Engineer: The target is a nucleotidyltransferase domain-containing protein from Bacillaceae: MATTTDTIFREIKQYVQFVHGGMTVEKVILFGSYANGTATTDSDVDIAIVSPNFGKAPLMEKLDLYGWLHDASVRVLLQPFPFGSEEFKHTDDFFINEIKKTGADITYLLEQ

The starting binder is a nanobody: EVQLVESGGGLVQAGGSLRLSCAASGFTVSDNAMYWYRQAPGKEREWVAAIINDGLTDYADSVKGRFTISRDNSKNTVYLQMNSLKPEDTAVYYCNVDPLALWDDDGNYWGQGTQVTVSS

Structure prediction before any mutation:
């Protein structure tokens, strides 16, 4: 299915608002190909979900985020990644640092 | 030092148009998500439009189809073209950036705002 800009943001909004209804979401960051302008119609939509509720059980946290994809009826190929708030702010991790350098803060989607 | 300076506000009749500008310094607009917000008297600030790093745009439902966000990277400036203005669009309009590299330190940056008044 061809994915338009309006569809991507609408579906990210649906998803993150659904997640925020079930937990505290502090930041939502779009990264990867959609943030750096290299996305194609087949590209994943990579988003970081930063929460004070994350950081203790990464595998289970990622499974929870994927479970919410189904419940939110999201149709785009969304790939959510969980990060604890303290982990994201303070860890000198290559992946986190790359997200900070190249990602786009889209937390405004929580406000409607 | 990060600075955002809005301009282009004014008084306009309903159905009219205005173009707002946000001149940025201290960072590169194309490397960051950039936003327009507005605040009407007695109301909470609300998000209006976004343009993200790769040029994708998004709009609040109340302005979709009427407003267009854009940027000119050579001028490090973000614009908001506002068409078919309504009295409900009356507000102070603010340009905003929250660079992720500064999230834990200086944080969120706002311009001083530009007043838009739409008369019926």
């Amino acid at each position: 299915m061809a994915t338009t800009t309006d569809t991507i943001f609408r579906e990210i909004k649906q998803y993150v608002q659904f997640v925020h209804g079930g937990m505290t979401v502090e930041k939502v960051i779009l990264f990867g190909s959609y943030a750096n302008g290299t996305a194609t119609t087949d590209s994943d939509v990579d988003i970081a979900i930063v929460s004070p509720n994350f950081g203790k059980a990464p595998l289970m946290e990622k499974l929870d985020l994927y479970g919410w994809l189904h419940d939110a009826s999201v149709r785009v190929l969304l790939q959510p990644f969980p990060f604890g708030s303290e982990e994201f702010k303070h860890t000198d991790d290559f992946f986190i640092n790359e997200i900070k350098k190249t990602g786009a803060d889209i937390t405004y989607l929580l406000e409607q | 030092e990060v600075q955002l300076v809005e301009s282009g506000g004014g008084l306009v009749q309903a159905g009219g148009s205005l173009r707002l500008s946000c001149a940025a310094s201290g960072f590169t607009v194309s490397d960051n998500a950039m936003y327009w917000y507005r605040q009407a008297p007695g109301k909470e600030r609300e998000w209006v439009a976004a343009i993200i790093n790769d040029g994708l745009t998004d709009y609040a439902d109340s302005v979709k189809g009427r407003f267009t966000i854009s940027r000119d990277n050579s001028k490090n400036t973000v614009y908001l073209q506002m068409n078919s203005l309504k009295p409900e669009d009356t507000a102070v309009y603010y340009c905003n950036v929250d660079p992720l590299a500064l999230w834990d330190d200086d944080g969120n940056y706002w311009g001083q705002g530009t007043q838009v008044t739409v008369s019926s």

Where do they meet?

Analyst: Numbering runs sequentially along each chain, without an antibody scheme. The binder's Tyr35, Trp47, Ala50 and Asp58 gather around target Tyr108, while CDR2 also covers target Thr5, Phe9 and the stretch around Tyr34. CDR3 reaches across target Asp105 and Ile29 toward Lys27 and Lys89. Every structure here, and every verdict on binding, is computed rather than measured.

Engineer: Call the best design so far the template. What happens with Leu56Trp in CDR2 and Asp98Asn in CDR3?

Analyst: Predicted binding is stronger, and this becomes the template. Asn98 gives up a salt bridge to target Lys27 but removes a negative charge beside target Asp105. Trp56 keeps leucine's contact with target Thr5 and loses Phe9, while binder Ile52 and Asp54 lose target Ala104 and Ala35, respectively. Relief of repulsion may outweigh these losses, though the paired mutations prevent assigning credit.

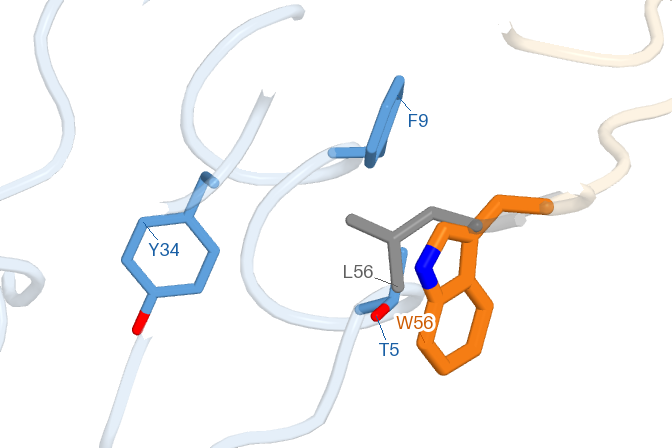
Leu56Trp near target Thr5, Phe9 and Tyr34, with the old side chain gray, the new one orange and target residues blue. Here and below, any dashes link polar atoms that lie close in one sampled model; the description keeps to bonds found in a majority of the models.

Engineer: What about Asp104Leu in CDR3?

Analyst: Predicted binding is about the same, so the template stays. Aspartate only grazes target Lys89 and His90, whereas leucine rests against His90, to no evident benefit.

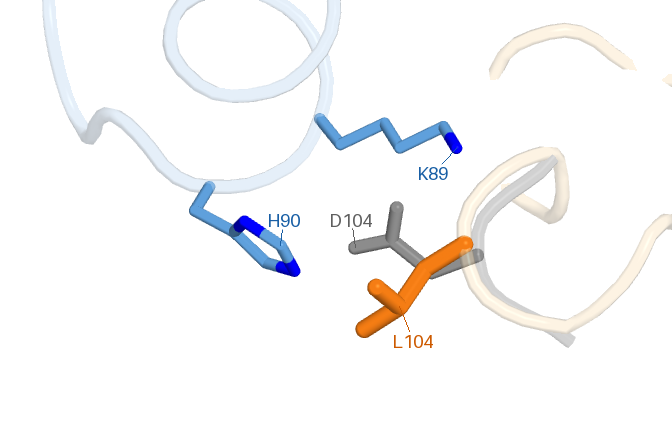
Asp104Leu beside target Lys89 and His90.

Engineer: And Ala50Asp with Asp58Ala, both in CDR2?

Analyst: That design comes out far behind in the prediction. In the template, both residues lie against target Tyr108, and Asp58 hydrogen-bonds to it. The mutant has no reliable placement, so its contacts are unknown. Burying a charge at 50, losing the hydrogen bond at 58, or both could be responsible.

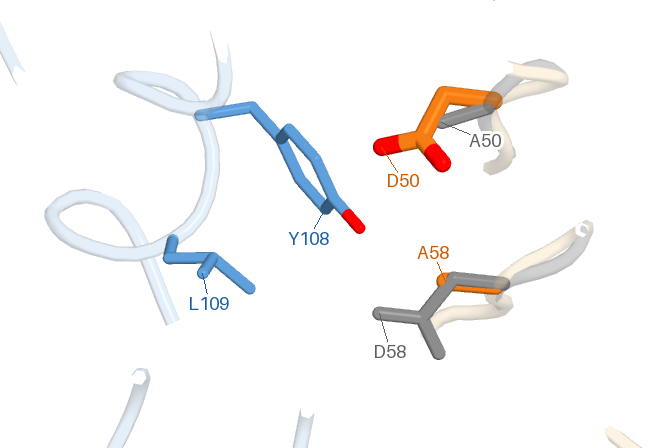
Ala50Asp and Asp58Ala laid onto the earlier design's pose, with target Tyr108 and Leu109.

Engineer: How do Gly55Glu in CDR2 and Asn108Asp in CDR3 fare?

Analyst: Together they come out ahead in the prediction, and both enter the template. Gly55 has no stable contact, and Glu55 just brushes target Thr5. Binder position 108 has no steady partner before or after. Binder Asn53 gains a hydrogen bond to the backbone of target Tyr34, so CDR2 may settle differently, but neither mutation can be singled out.

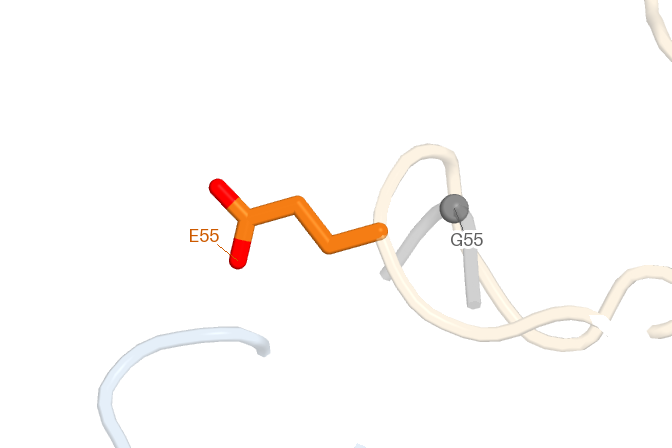
Gly55Glu, with the old binder laid onto the new pose and no target residue close enough to draw.

Engineer: What does Ala50Val do?

Analyst: It leaves predicted binding essentially unchanged and is not kept. Valine sits against target Tyr108 just as alanine does. There seems to be room for a slightly larger nonpolar group, but no reward for it.

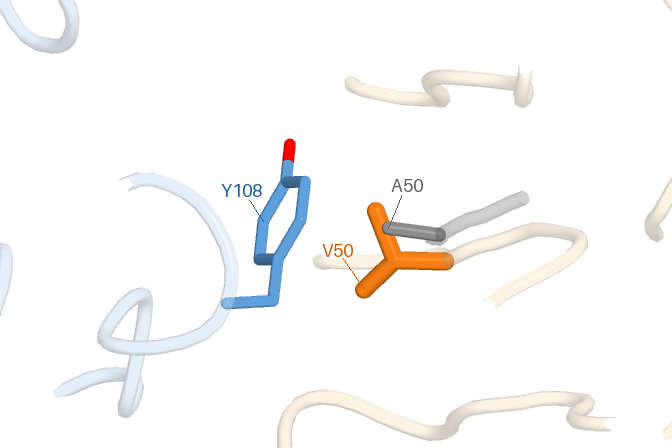
Ala50Val beside target Tyr108.

Engineer: And Asp104Asn?

Analyst: The prediction is level, so the template stands. Asp104 lies against target Lys89 in this template, while asparagine holds no lasting contact. Elsewhere, binder Ile52 picks up target Ile106. With leucine also neutral, the charge at binder position 104 appears dispensable.

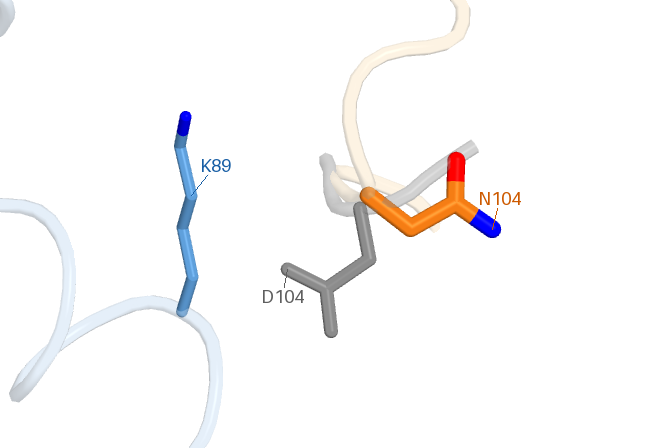
Asp104Asn with target Lys89.

Engineer: What comes of Trp56Tyr?

Analyst: Predicted binding holds steady, and Trp56 stays. Tryptophan now touches target Thr5, Ile8, Phe9 and Tyr34. Tyrosine retains only Thr5 and Phe9, while binder Ile52 gains target Ile106. The larger ring's extra reach apparently adds little.

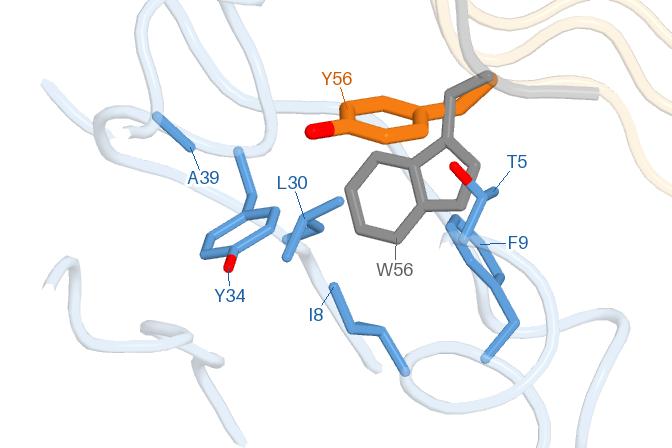
Trp56Tyr among target residues including Thr5, Ile8, Phe9 and Tyr34.

Engineer: How about Ala50Arg?

Analyst: Predicted binding is far weaker. Alanine fits against target Tyr108, whereas the arginine design finds no dependable binding arrangement. Since valine is tolerated, the likely trouble is forcing a long, charged side chain into a snug spot beside the ring.

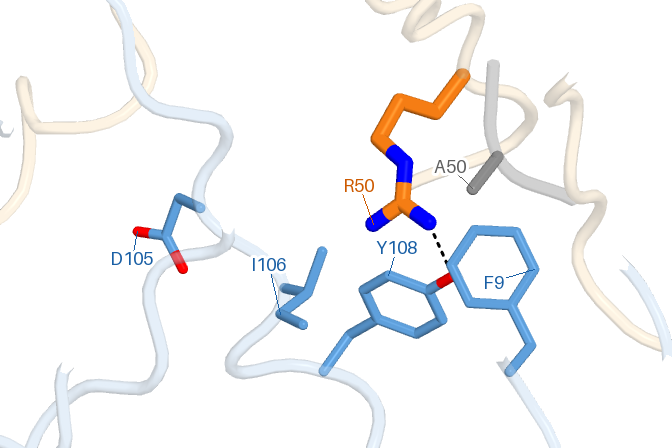
Ala50Arg with target Phe9, Asp105, Ile106 and Tyr108.

Engineer: What about Ala33Leu in CDR1?

Analyst: It falls far behind in the prediction. Alanine only skims target Ala104 and Asp105, and with leucine the complex cannot be modelled confidently. A light contact need not mean spare room: this target loop may pass too close to admit a larger residue.

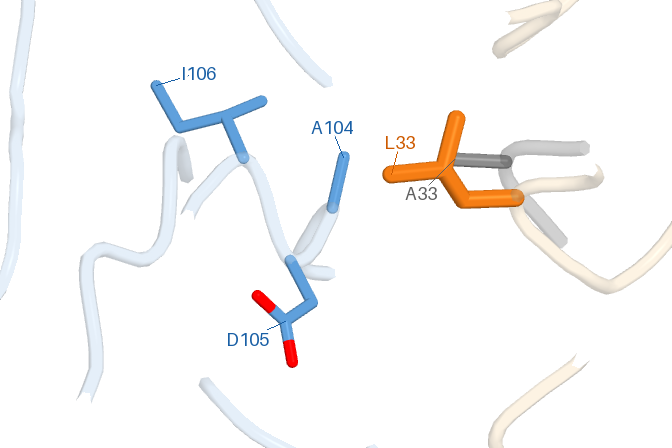
Ala33Leu with target Ala104, Asp105 and Ile106.

Engineer: And Trp56Leu, restoring the starting residue?

Analyst: This strengthens predicted binding and gives the new template. Leucine keeps target Thr5 and Phe9 while releasing Ile8 and Tyr34. Binder Ile52 regains target Ala104, and binder Asn53 adds a hydrogen bond to the backbone of target Ala35. A compact aliphatic residue may let CDR2 seat better than either aromatic does. It also suggests that Asp98Asn drove the gain when paired with Leu56Trp.

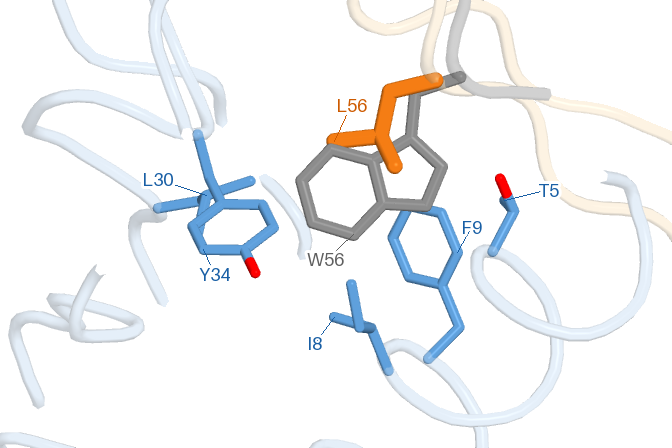
Trp56Leu among target Thr5, Ile8, Phe9, Leu30 and Tyr34.

Engineer: What does Ile52Val do in CDR2?

Analyst: Predicted binding is weaker, so isoleucine stays. It spans target Phe9 and Ala104, whereas valine, a carbon shorter, reaches only Phe9. A new hydrogen bond from binder Tyr37 to target Glu111 apparently fails to make up for the lost nonpolar packing.

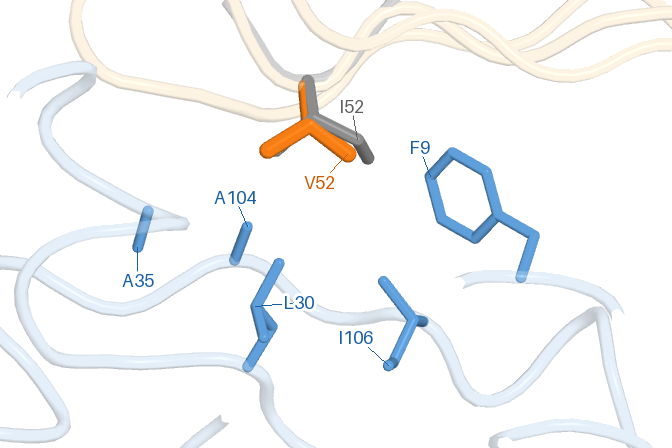
Ile52Val among target residues including Phe9, Ala104 and Ile106.

Engineer: How does Tyr35Trp in CDR1 fare alongside Asp58Tyr?

Analyst: The pair makes predicted binding much weaker. In the template, Tyr35 hydrogen-bonds to the backbone of target Asp105 and leans on target Tyr108, while Asp58 touches target Phe9 and hydrogen-bonds to Tyr108. No trustworthy pose emerges for the mutant. The larger side chains could crowd this patch and break those bonds, but their separate effects are unknown.

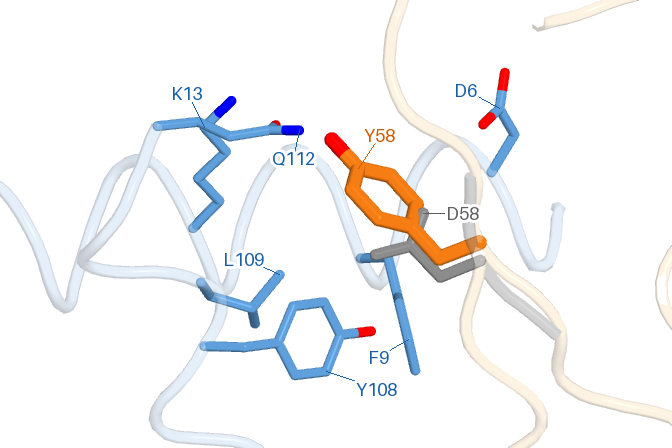
Asp58Tyr among target residues including Asp6, Phe9, Lys13 and Tyr108.

Engineer: What about Trp103Glu in CDR3?

Analyst: It comes out ahead in the prediction and becomes the template. Tryptophan lies against target Glu26, Lys27, Val50, Phe88 and Lys89, yet glutamate makes no persistent contact. The contacts do not explain the gain. Longer-range attraction to those lysines is possible, but only a guess.

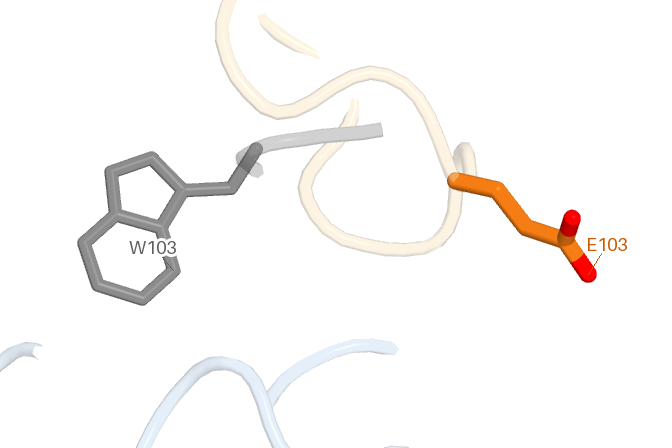
Trp103Glu, with the old binder laid onto the new pose and no target residue near enough to show.

Engineer: And Asp58Glu?

Analyst: That design comes out behind in the prediction and is dropped. Both acids touch target Phe9 and sit near the like charge of target Asp6, but glutamate loses the packing and hydrogen bond with target Tyr108. Since the charge is unchanged, the extra carbon probably misplaces the carboxylate.

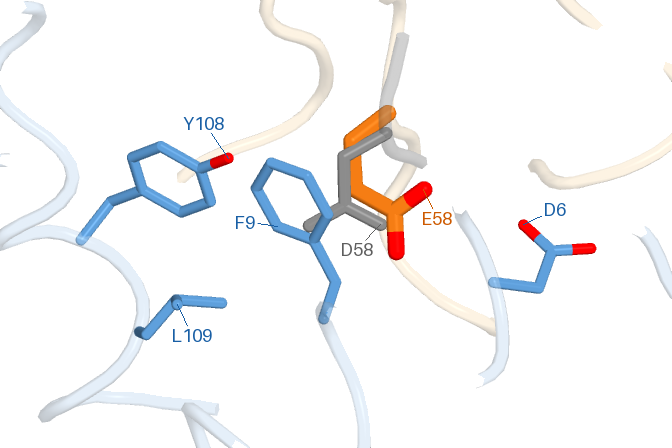
Asp58Glu with target Asp6, Phe9, Tyr108 and Leu109.

Engineer: What happens with Pro99Phe in CDR3?

Analyst: Predicted binding is stronger, and Phe99 joins the template. Neither residue has a steady target contact, so direct packing offers no explanation. Replacing proline frees the backbone, which might help position the binder's neighbouring Asn98 and Leu100.

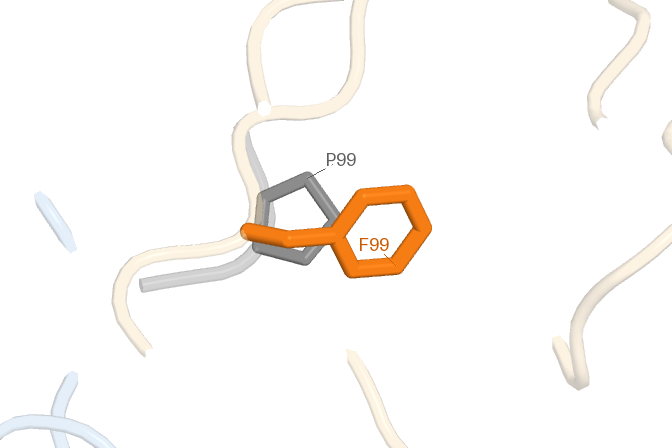
Pro99Phe, with no target residue close enough to draw.

Engineer: How about Tyr35His together with Asp58Glu?

Analyst: The prediction puts it far behind the template. His35 still touches target Tyr108 but lacks tyrosine's hydrogen bond to the backbone of target Asp105. Glu58 again loses target Tyr108 and lies near target Asp6. Binder Leu100 also loses target Asp105, although binder Ile52 gains target Phe9. Asp58Glu alone is unfavorable in an earlier template, and the shorter histidine plausibly adds to the damage.

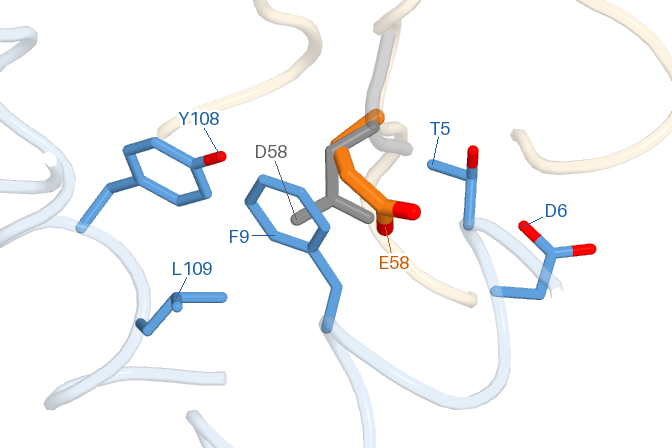
Asp58Glu with target Thr5, Asp6, Phe9, Tyr108 and Leu109.

Engineer: And Leu102Gly with Glu103Trp in CDR3?

Analyst: They tie with the template in the prediction, and neither is kept. Position 102 has no regular target partner as leucine or glycine. Unlike glutamate, Trp103 again covers target Glu26, Lys27, Val50, Phe88 and Lys89. That broader footprint brings no net gain, though the glycine may have its own effect.

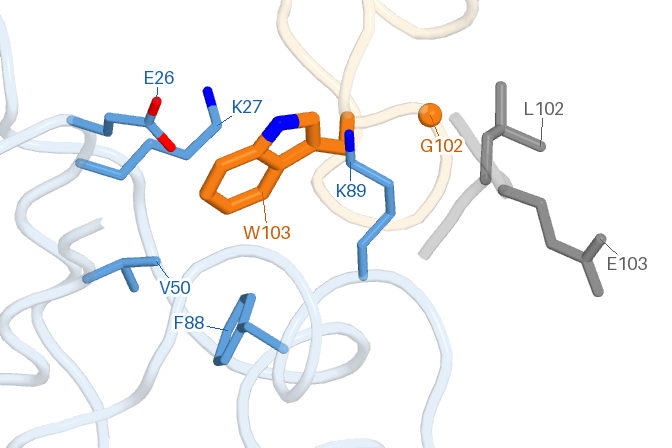
Leu102Gly and Glu103Trp, with the old binder laid onto the new pose, near target Glu26, Lys27, Val50, Phe88 and Lys89.

Engineer: What does Gly107Tyr in CDR3 do?

Analyst: Predicted binding is much the same, and the template is retained. Neither glycine nor tyrosine engages the target consistently, so the added ring seems to have nothing to work against.

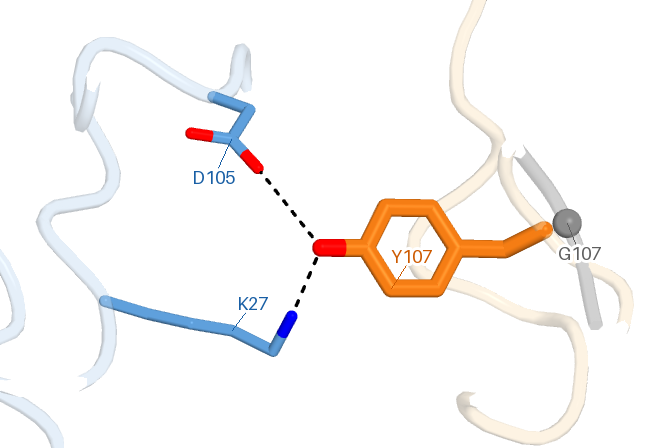
Gly107Tyr with target Lys27 and Asp105.

Engineer: Which design is best overall?

Analyst: The template carrying Gly55Glu, Asp98Asn, Pro99Phe, Trp103Glu and Asn108Asp. Its predicted binding is far stronger than the starting design's, and its interface is modelled with confidence. Its sequence is: EVQLVESGGGLVQAGGSLRLSCAASGFTVSDNAMYWYRQAPGKEREWVAAIINDELTDYADSVKGRFTISRDNSKNTVYLQMNSLKPEDTAVYYCNVNFLALEDDDGDYWGQGTQVTVSS

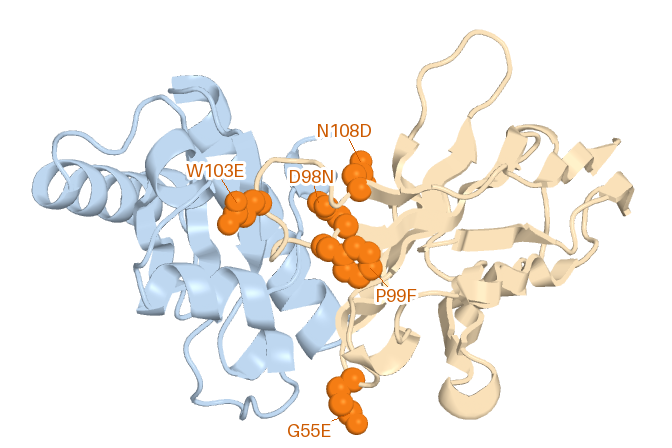
The whole final complex, with the target pale blue, the binder pale orange and side chains that differ from the start as orange spheres.

Engineer: So what does this target want from a binder?

Analyst: The predictions favor a close fit around target Tyr108. The binder supplies Trp47, a small nonpolar residue at 50, Asp58 to hydrogen-bond to that tyrosine, and Tyr35 to reach the backbone of target Asp105. Beside this core, they favor isoleucine at 52 against target Ala104 and leucine at 56 against target Thr5 and Phe9, with binder Asn53 bonding to the backbone of target Tyr34 and Ala35.

In CDR3, the best design has a neutral Asn98 hydrogen-bonding to target Asp105, and Leu100 against target Ile29, Lys100 and Asp105. The binder's Phe99 and Glu103 are favored without steady contacts, while its positions 104 and 107 tolerate the substitutions tried.

The predictions argue against bulk at binder position 33, charge at 50, a shorter residue at 52, a longer one at 58, and replacing Tyr35 and Asp58 together. Extra aromatic contact at 56 or 103 does not by itself strengthen predicted binding.